Engineer: The target is a PilZ domain-containing protein from Nocardia: MTSPYLRIPIDADQGFPQAVRIALGQRIYVLSFSVTVTDETLLASDKPLSLPRPGAYLVLDVSAEQAQGTRILFHRKLVPSLEYGAHELGLVFTELAVHPRNLNGAGAFGSVVTGGVVTRWAS

The starting nanobody, numbered sequentially along its chain, is: QLQLVESGGGLVQAGGSMRLSCAASGFSDIMSMGWHRQAPGKQRELVAKIILEFLLYDDSVKGRFTISRDNTKNTVYLQMNSLKVEDTAVYYCAALAFSGGYLKDYWGQGTQVTVSS

Co-folded model of the target and the binder:
Amino acid sequence: MTSPYLRIPIDADQGFPQAVRIALGQRIYVLSFSVTVTDETLLASDKPLSLPRPGAYLVLDVSAEQAQGTRILFHRKLVPSLEYGAHELGLVFTELAVHPRNLNGAGAFGSVVTGGVVTRWAS
Amino acid sequence: QLQLVESGGGLVQAGGSMRLSCAASGFSDIMSMGWHRQAPGKQRELVAKIILEFLLYDDSVKGRFTISRDNTKNTVYLQMNSLKVEDTAVYYCAALAFSGGYLKDYWGQGTQVTVSS
């Protein structure tokens, strides 16, 4: 009934930008997370910012490693609870919050990125 | 053939309970399954959905409705408690699944739920 899936192994308190490598269906994918802030007044927050919001958002890039190079599968701003299709992958994120202090490095400031990925290529 | 078959609808008094079932057949790669509803004169709206391991509920039904699944039977359930007249609608099962290499939406034919005062 349901395809196998993986909770994305990201620790948002390690800071942004960051990337994780995951193995699904005998393929390696690189998931790169970056935060864009266009309203600098948000940087003064002492709490994690729920994303997206006016002036700030999280972007996900997904690529697949292949013998002849890298194949780009996905480049999108993330919205919580929206299902994304990216070639053979399905993606969903349910919590997206980034503390401004995690934009410049690791620290236990309470950032969170919660999500999952499924592939039609069963492992 | 890919099919979603709803069952369990009908007439119920306000304050009552009802359980909807949706059986999926022919699917091999389901990402999400859930329920939408459409009341007369309104747009179809999400009620509840299971996406991978994550549950999603519309705010109007939180605490009253519970979505669950039985992977051994390829079936998703919607337990509806404390029903209100405004819950009256056609309830549609929906699935998002890989077909031909792409995620596609599939819909059941719907089951009527009528809540009388």

Analyst: Every structure and every effect on binding here is computed rather than measured.

Engineer: The binder's Tyr102, in CDR3, has no lasting contact with the target. What does Tyr102→Gly do?

Analyst: The mutant is predicted to bind better and becomes the best design so far. Gly102 only grazes target Arg120, but binder Gly100 gains a backbone hydrogen bond to that arginine, while binder Phe54 and Phe98 reach target Gly116 and Val118, respectively. Glycine's flexibility may let the loop settle closer.

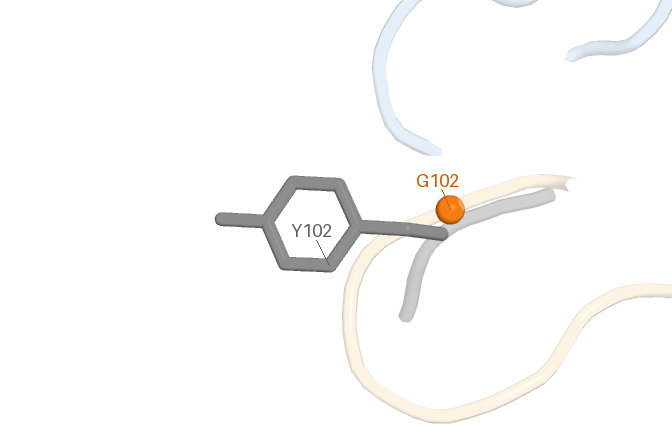
Tyr102→Gly, with old side chains gray, new ones orange and target residues blue, though none is near enough to appear here. Here and below, any dashes link polar atoms that lie close in one sampled model; the description keeps to bonds found in a majority of the models.

Engineer: In CDR1, Asp29 hydrogen-bonds to target Ser3 and the Trp121 backbone and touches Arg120. In CDR3, Leu96 meets target Glu83. What about Asp29→Pro with Leu96→Lys?

Analyst: Predicted affinity increases, and both edits stay. Pro29 retains only the Arg120 contact, and Lys96 lies against Glu83 without a salt bridge. Proline may stiffen the loop, and lysine may suit its acidic neighbor, but their effects can't be separated.

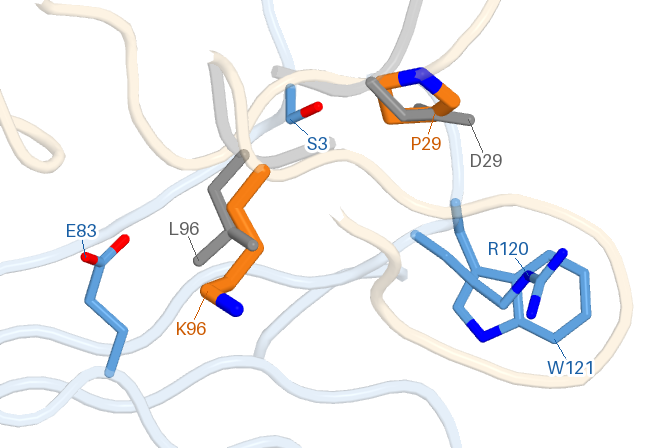
Asp29→Pro and Leu96→Lys, with target Ser3, Glu83, Arg120 and Trp121.

Engineer: In CDR2, Lys49 forms a salt bridge with target Glu83, and Leu52 nestles among target Tyr5, Val92 and Gly116 through Val118. How do Lys49→Tyr and Leu52→Phe fare?

Analyst: They make a much poorer predicted binder. Phe52 keeps the same neighbors, but Tyr49 hardly reaches Glu83. Losing the charge pair is a likely cost.

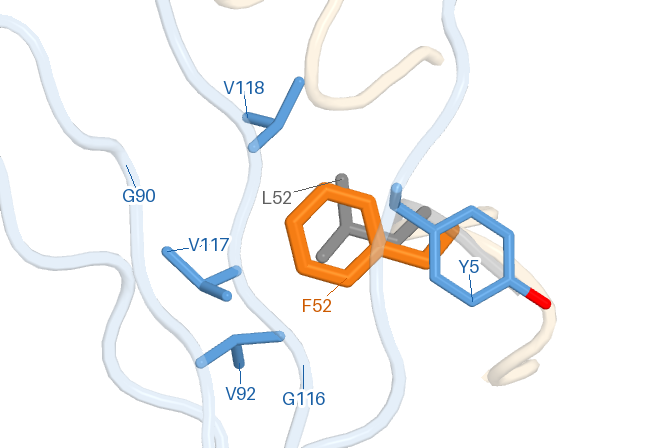
Leu52→Phe among target Tyr5, Val92 and Gly116 through Val118.

Engineer: And Glu53→Tyr with Gly102→Val? Glu53 in CDR2 touches target Tyr5 and forms a salt bridge with Arg7, while Gly102 now brushes target His87 and Arg120.

Analyst: Predicted affinity decreases sharply. Tyr53 contacts Tyr5 and Arg7 and hydrogen-bonds to the target's Gly115 backbone, but the salt bridge disappears. Val102 has no stable partner, and binder Gly100 loses its bond to Arg120. Either loss could matter.

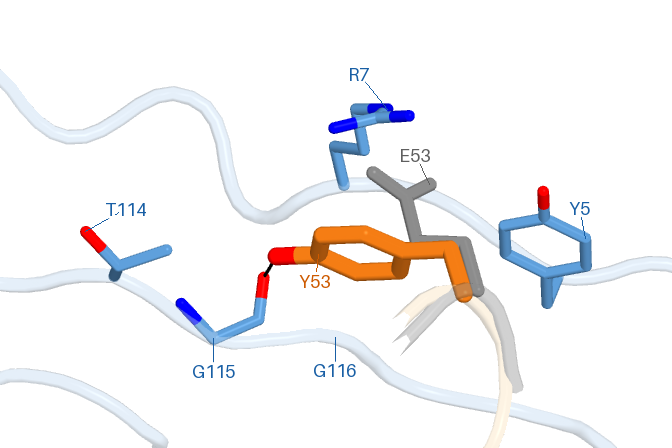
Glu53→Tyr beside target Tyr5, Arg7 and Gly115.

Engineer: Also in CDR2, Ile51 rests against target Glu83 and Val92, and Leu56 skims Ser81. What happens with Ile51→Val and Leu56→Ile?

Analyst: This is a better predicted binder, so both edits carry forward. Val51 keeps both partners, Ile56 contacts target Ser81 and Thr94, and binder Lys49 gains a hydrogen bond to the Ser81 backbone. The reshaped side chains may allow a snugger fit.

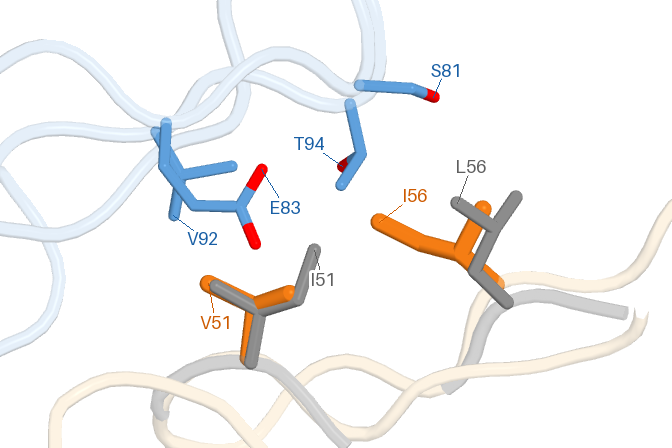
Ile51→Val and Leu56→Ile, with target Ser81, Glu83, Val92 and Thr94.

Engineer: Met31 in CDR1 spans target Glu83, Gly90, Leu91, Val92 and Val118, and binder Lys96 adjoins Glu83. What about Met31→Leu with Lys96→Leu?

Analyst: The mutant is predicted to bind much worse than the best design so far. Leu31 misses Leu91 and Val92, perhaps because it lacks methionine's reach. Leu96 still touches Glu83 but offers no complementary charge.

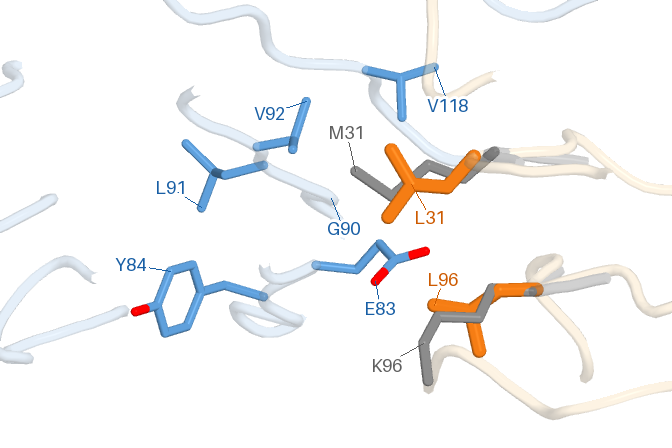
Met31→Leu and Lys96→Leu, with target Glu83, Gly90 through Val92, and Val118.

Engineer: Ser32 in CDR1 hydrogen-bonds to target Glu83, and Phe54 in CDR2 covers target Val92, Thr94 and Thr114 through Gly116. What follows from Ser32→Thr and Phe54→Gly?

Analyst: A large decrease in predicted affinity. Thr32 preserves the hydrogen bond, whereas Gly54 makes no consistent contact. Removing the ring probably leaves those target strands uncovered.

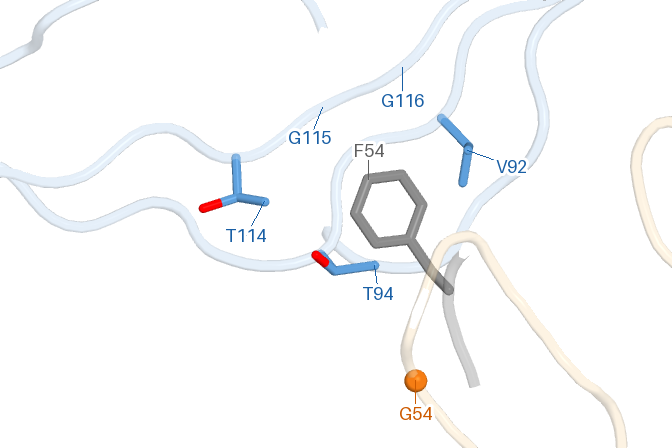
Phe54→Gly over target Val92, Thr94 and Thr114 through Gly116.

Engineer: Suppose Met31→Trp comes with Ile56→Leu? Met31 lies between target Glu83 and the strands around Val92, and Ile56 meets target Ser81 and Thr94.

Analyst: That pair is predicted to bind far worse. Trp31 keeps the strand contacts but loses Glu83, and Leu56 loses Thr94. Shape seems to matter beyond hydrophobicity, though either edit could be responsible.

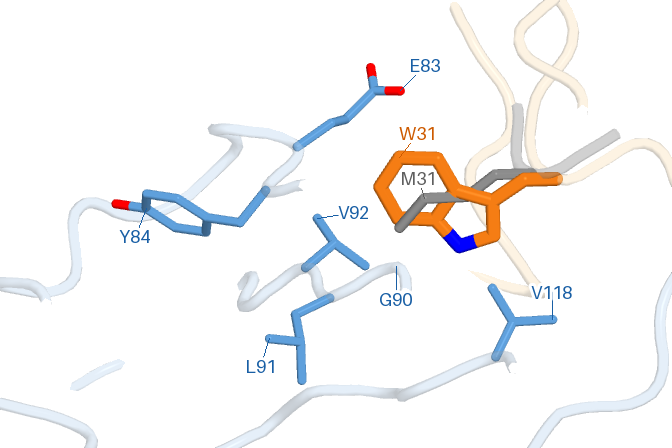
Met31→Trp, with target Glu83, Gly90 through Val92, and Val118.

Engineer: Binder Lys49 bonds to target Glu83 and the Ser81 backbone, while binder Val51 touches Glu83 and Val92. How about Lys49→Arg and Val51→Trp?

Analyst: Predicted affinity decreases steeply. Arg49 keeps the salt bridge but not the backbone bond. Trp51 hydrogen-bonds to Glu83, yet binder Leu52 loses target Val92 and Gly116, suggesting that the added bulk displaces CDR2.

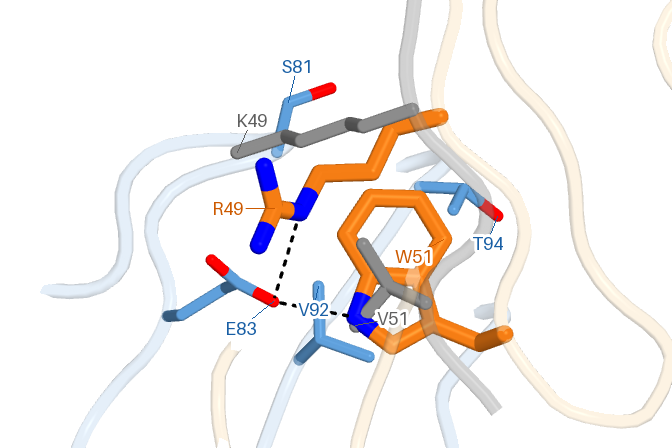
Lys49→Arg and Val51→Trp near target Ser81, Glu83, Val92 and Thr94.

Engineer: Ser28 in CDR1 has no regular target partner, and Leu103 in CDR3 leans on target Gly85. What do Ser28→Thr and Leu103→Ala do?

Analyst: The result is a far poorer predicted binder, with no reliable placement on the target. Shortening Leu103 might remove useful support, but there are no contacts to confirm that.

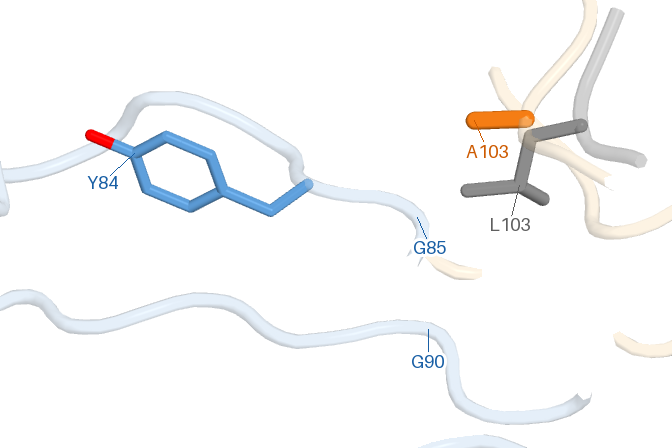
Leu103→Ala, with target Tyr84, Gly85 and Gly90.

Engineer: Phe27 in CDR1 also lacks a persistent target contact. What about Phe27→Met?

Analyst: Predicted affinity is essentially unchanged. Met27 doesn't engage the target either, and the best design so far keeps phenylalanine.

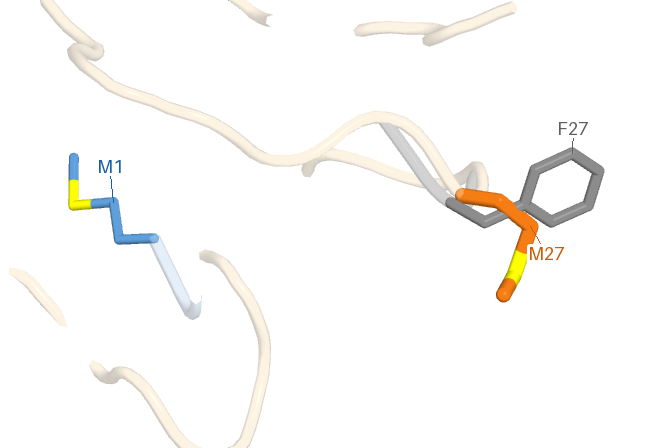
Phe27→Met near target Met1.

Engineer: What if Lys96→Arg accompanies Leu103→Asp? The old residues contact target Glu83 and Gly85, respectively.

Analyst: The mutant is predicted to bind much worse, and its position is too uncertain to assign contacts. Aspartate may be ill suited to a spot that held a nonpolar side chain, but that is conjecture.

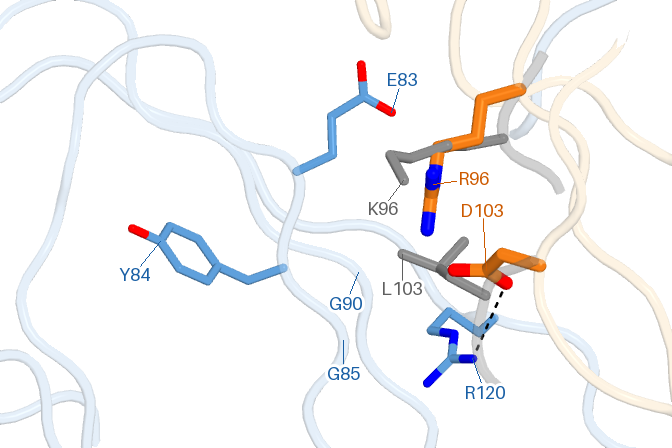
Lys96→Arg and Leu103→Asp, with target Glu83 through Gly85 and Arg120.

Engineer: And Leu52→Ser with Leu103→Phe? Leu52 occupies the target patch around Tyr5, Val92 and Val118, and Leu103 sits against target Gly85.

Analyst: Predicted affinity decreases greatly, again without a trustworthy structure. Small, polar serine would plausibly fill that hydrophobic patch poorly, although Phe103 could also contribute.

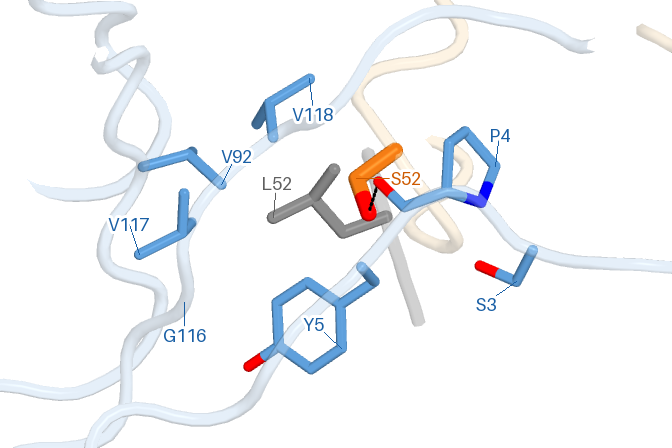
Leu52→Ser among target Tyr5, Val92 and Gly116 through Val118.

Engineer: In CDR3, Phe98 contacts target Glu88, Leu89 and Val118 through Arg120, while Ser99 just reaches Arg120. How do Phe98→Ser and Ser99→Ala compare?

Analyst: They give a much poorer predicted binder. Ser98 retains only Arg120, Ala99 has no firm contact, and binder Gly100 loses its backbone hydrogen bond. The aromatic ring probably helps anchor this loop.

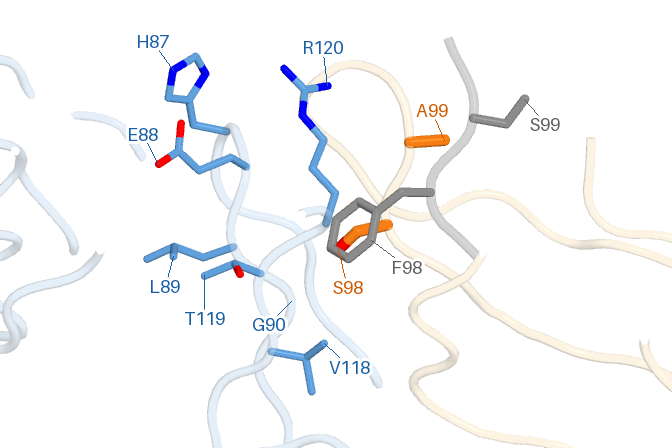
Phe98→Ser and Ser99→Ala, with target Glu88, Leu89 and Val118 through Arg120.

Engineer: Binder Pro29 lightly touches target Ser3 and Arg120, and binder Ile56 rests on Ser81 and Thr94. What about Pro29→Tyr and Ile56→Tyr?

Analyst: Together they are predicted to bind far worse. Yet Tyr29 meets Ser3, and Tyr56 keeps its partners while adding target Val92 and a hydrogen bond to the Phe93 backbone. The contacts don't explain this result.

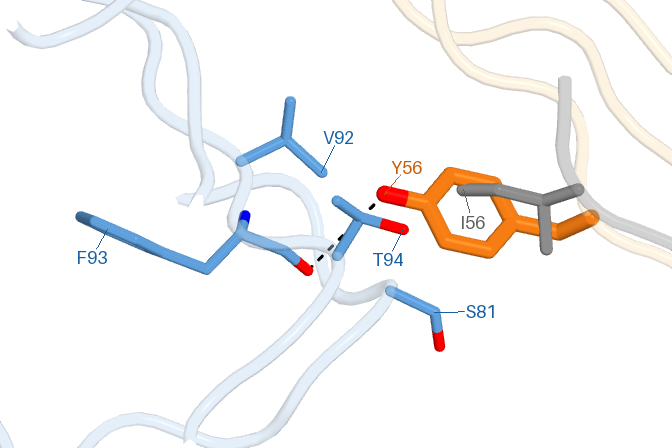
Ile56→Tyr beside target Ser81 and Val92 through Thr94.

Engineer: What happens with Met31→Phe and Lys96→Arg? Both old residues touch target Glu83, and Met31 also reaches target Gly90 through Val92 and Val118.

Analyst: Predicted affinity decreases. Arg96 gains a salt bridge to Glu83 and a hydrogen bond to its backbone, but Phe31 misses Val92, and binder Leu103 leaves target Gly85. The lost packing may outweigh the new polar bonds.

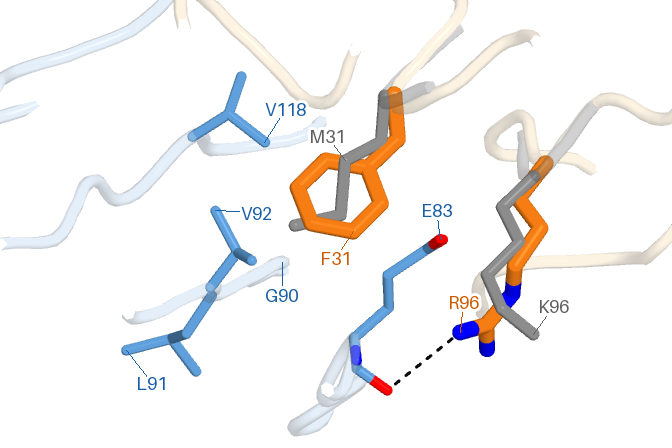
Met31→Phe and Lys96→Arg, with target Glu83, Gly90 through Val92, and Val118.

Engineer: Which design is best overall?

Analyst: The one carrying Asp29→Pro, Ile51→Val, Leu56→Ile, Leu96→Lys and Tyr102→Gly, which is predicted to bind far better than the start: QLQLVESGGGLVQAGGSMRLSCAASGFSPIMSMGWHRQAPGKQRELVAKIVLEFLIYDDSVKGRFTISRDNTKNTVYLQMNSLKVEDTAVYYCAAKAFSGGGLKDYWGQGTQVTVSS

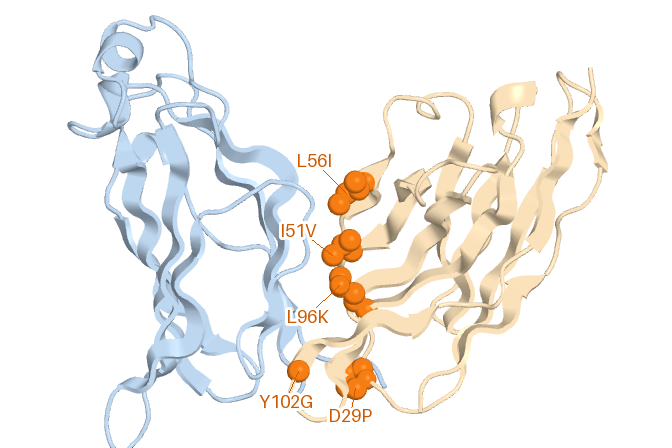
The final complex, with the target pale blue, the binder pale orange and side chains that differ from the start as orange spheres.

Engineer: What does this target want from a binder?

Analyst: The predictions favor well-fitted nonpolar side chains across its strands: flexible Met31, compact Val51, aliphatic Leu52 and Ile56, aromatic Phe54 and Phe98, and Leu103 against target Gly85. They also favor partners for its charges. Binder Ser32, Lys49 and Lys96 surround target Glu83, and binder Glu53 pairs with target Arg7. Glycine at binder position 102 appears to help the Gly100 backbone bond to target Arg120.

The predictions argue against breaking those salt bridges, removing the interface rings, replacing Met31 or Leu103, and adding bulk at binder positions 51 and 56. Most edits come in pairs, so these preferences are inferences, and extra contacts alone don't guarantee a better predicted binder.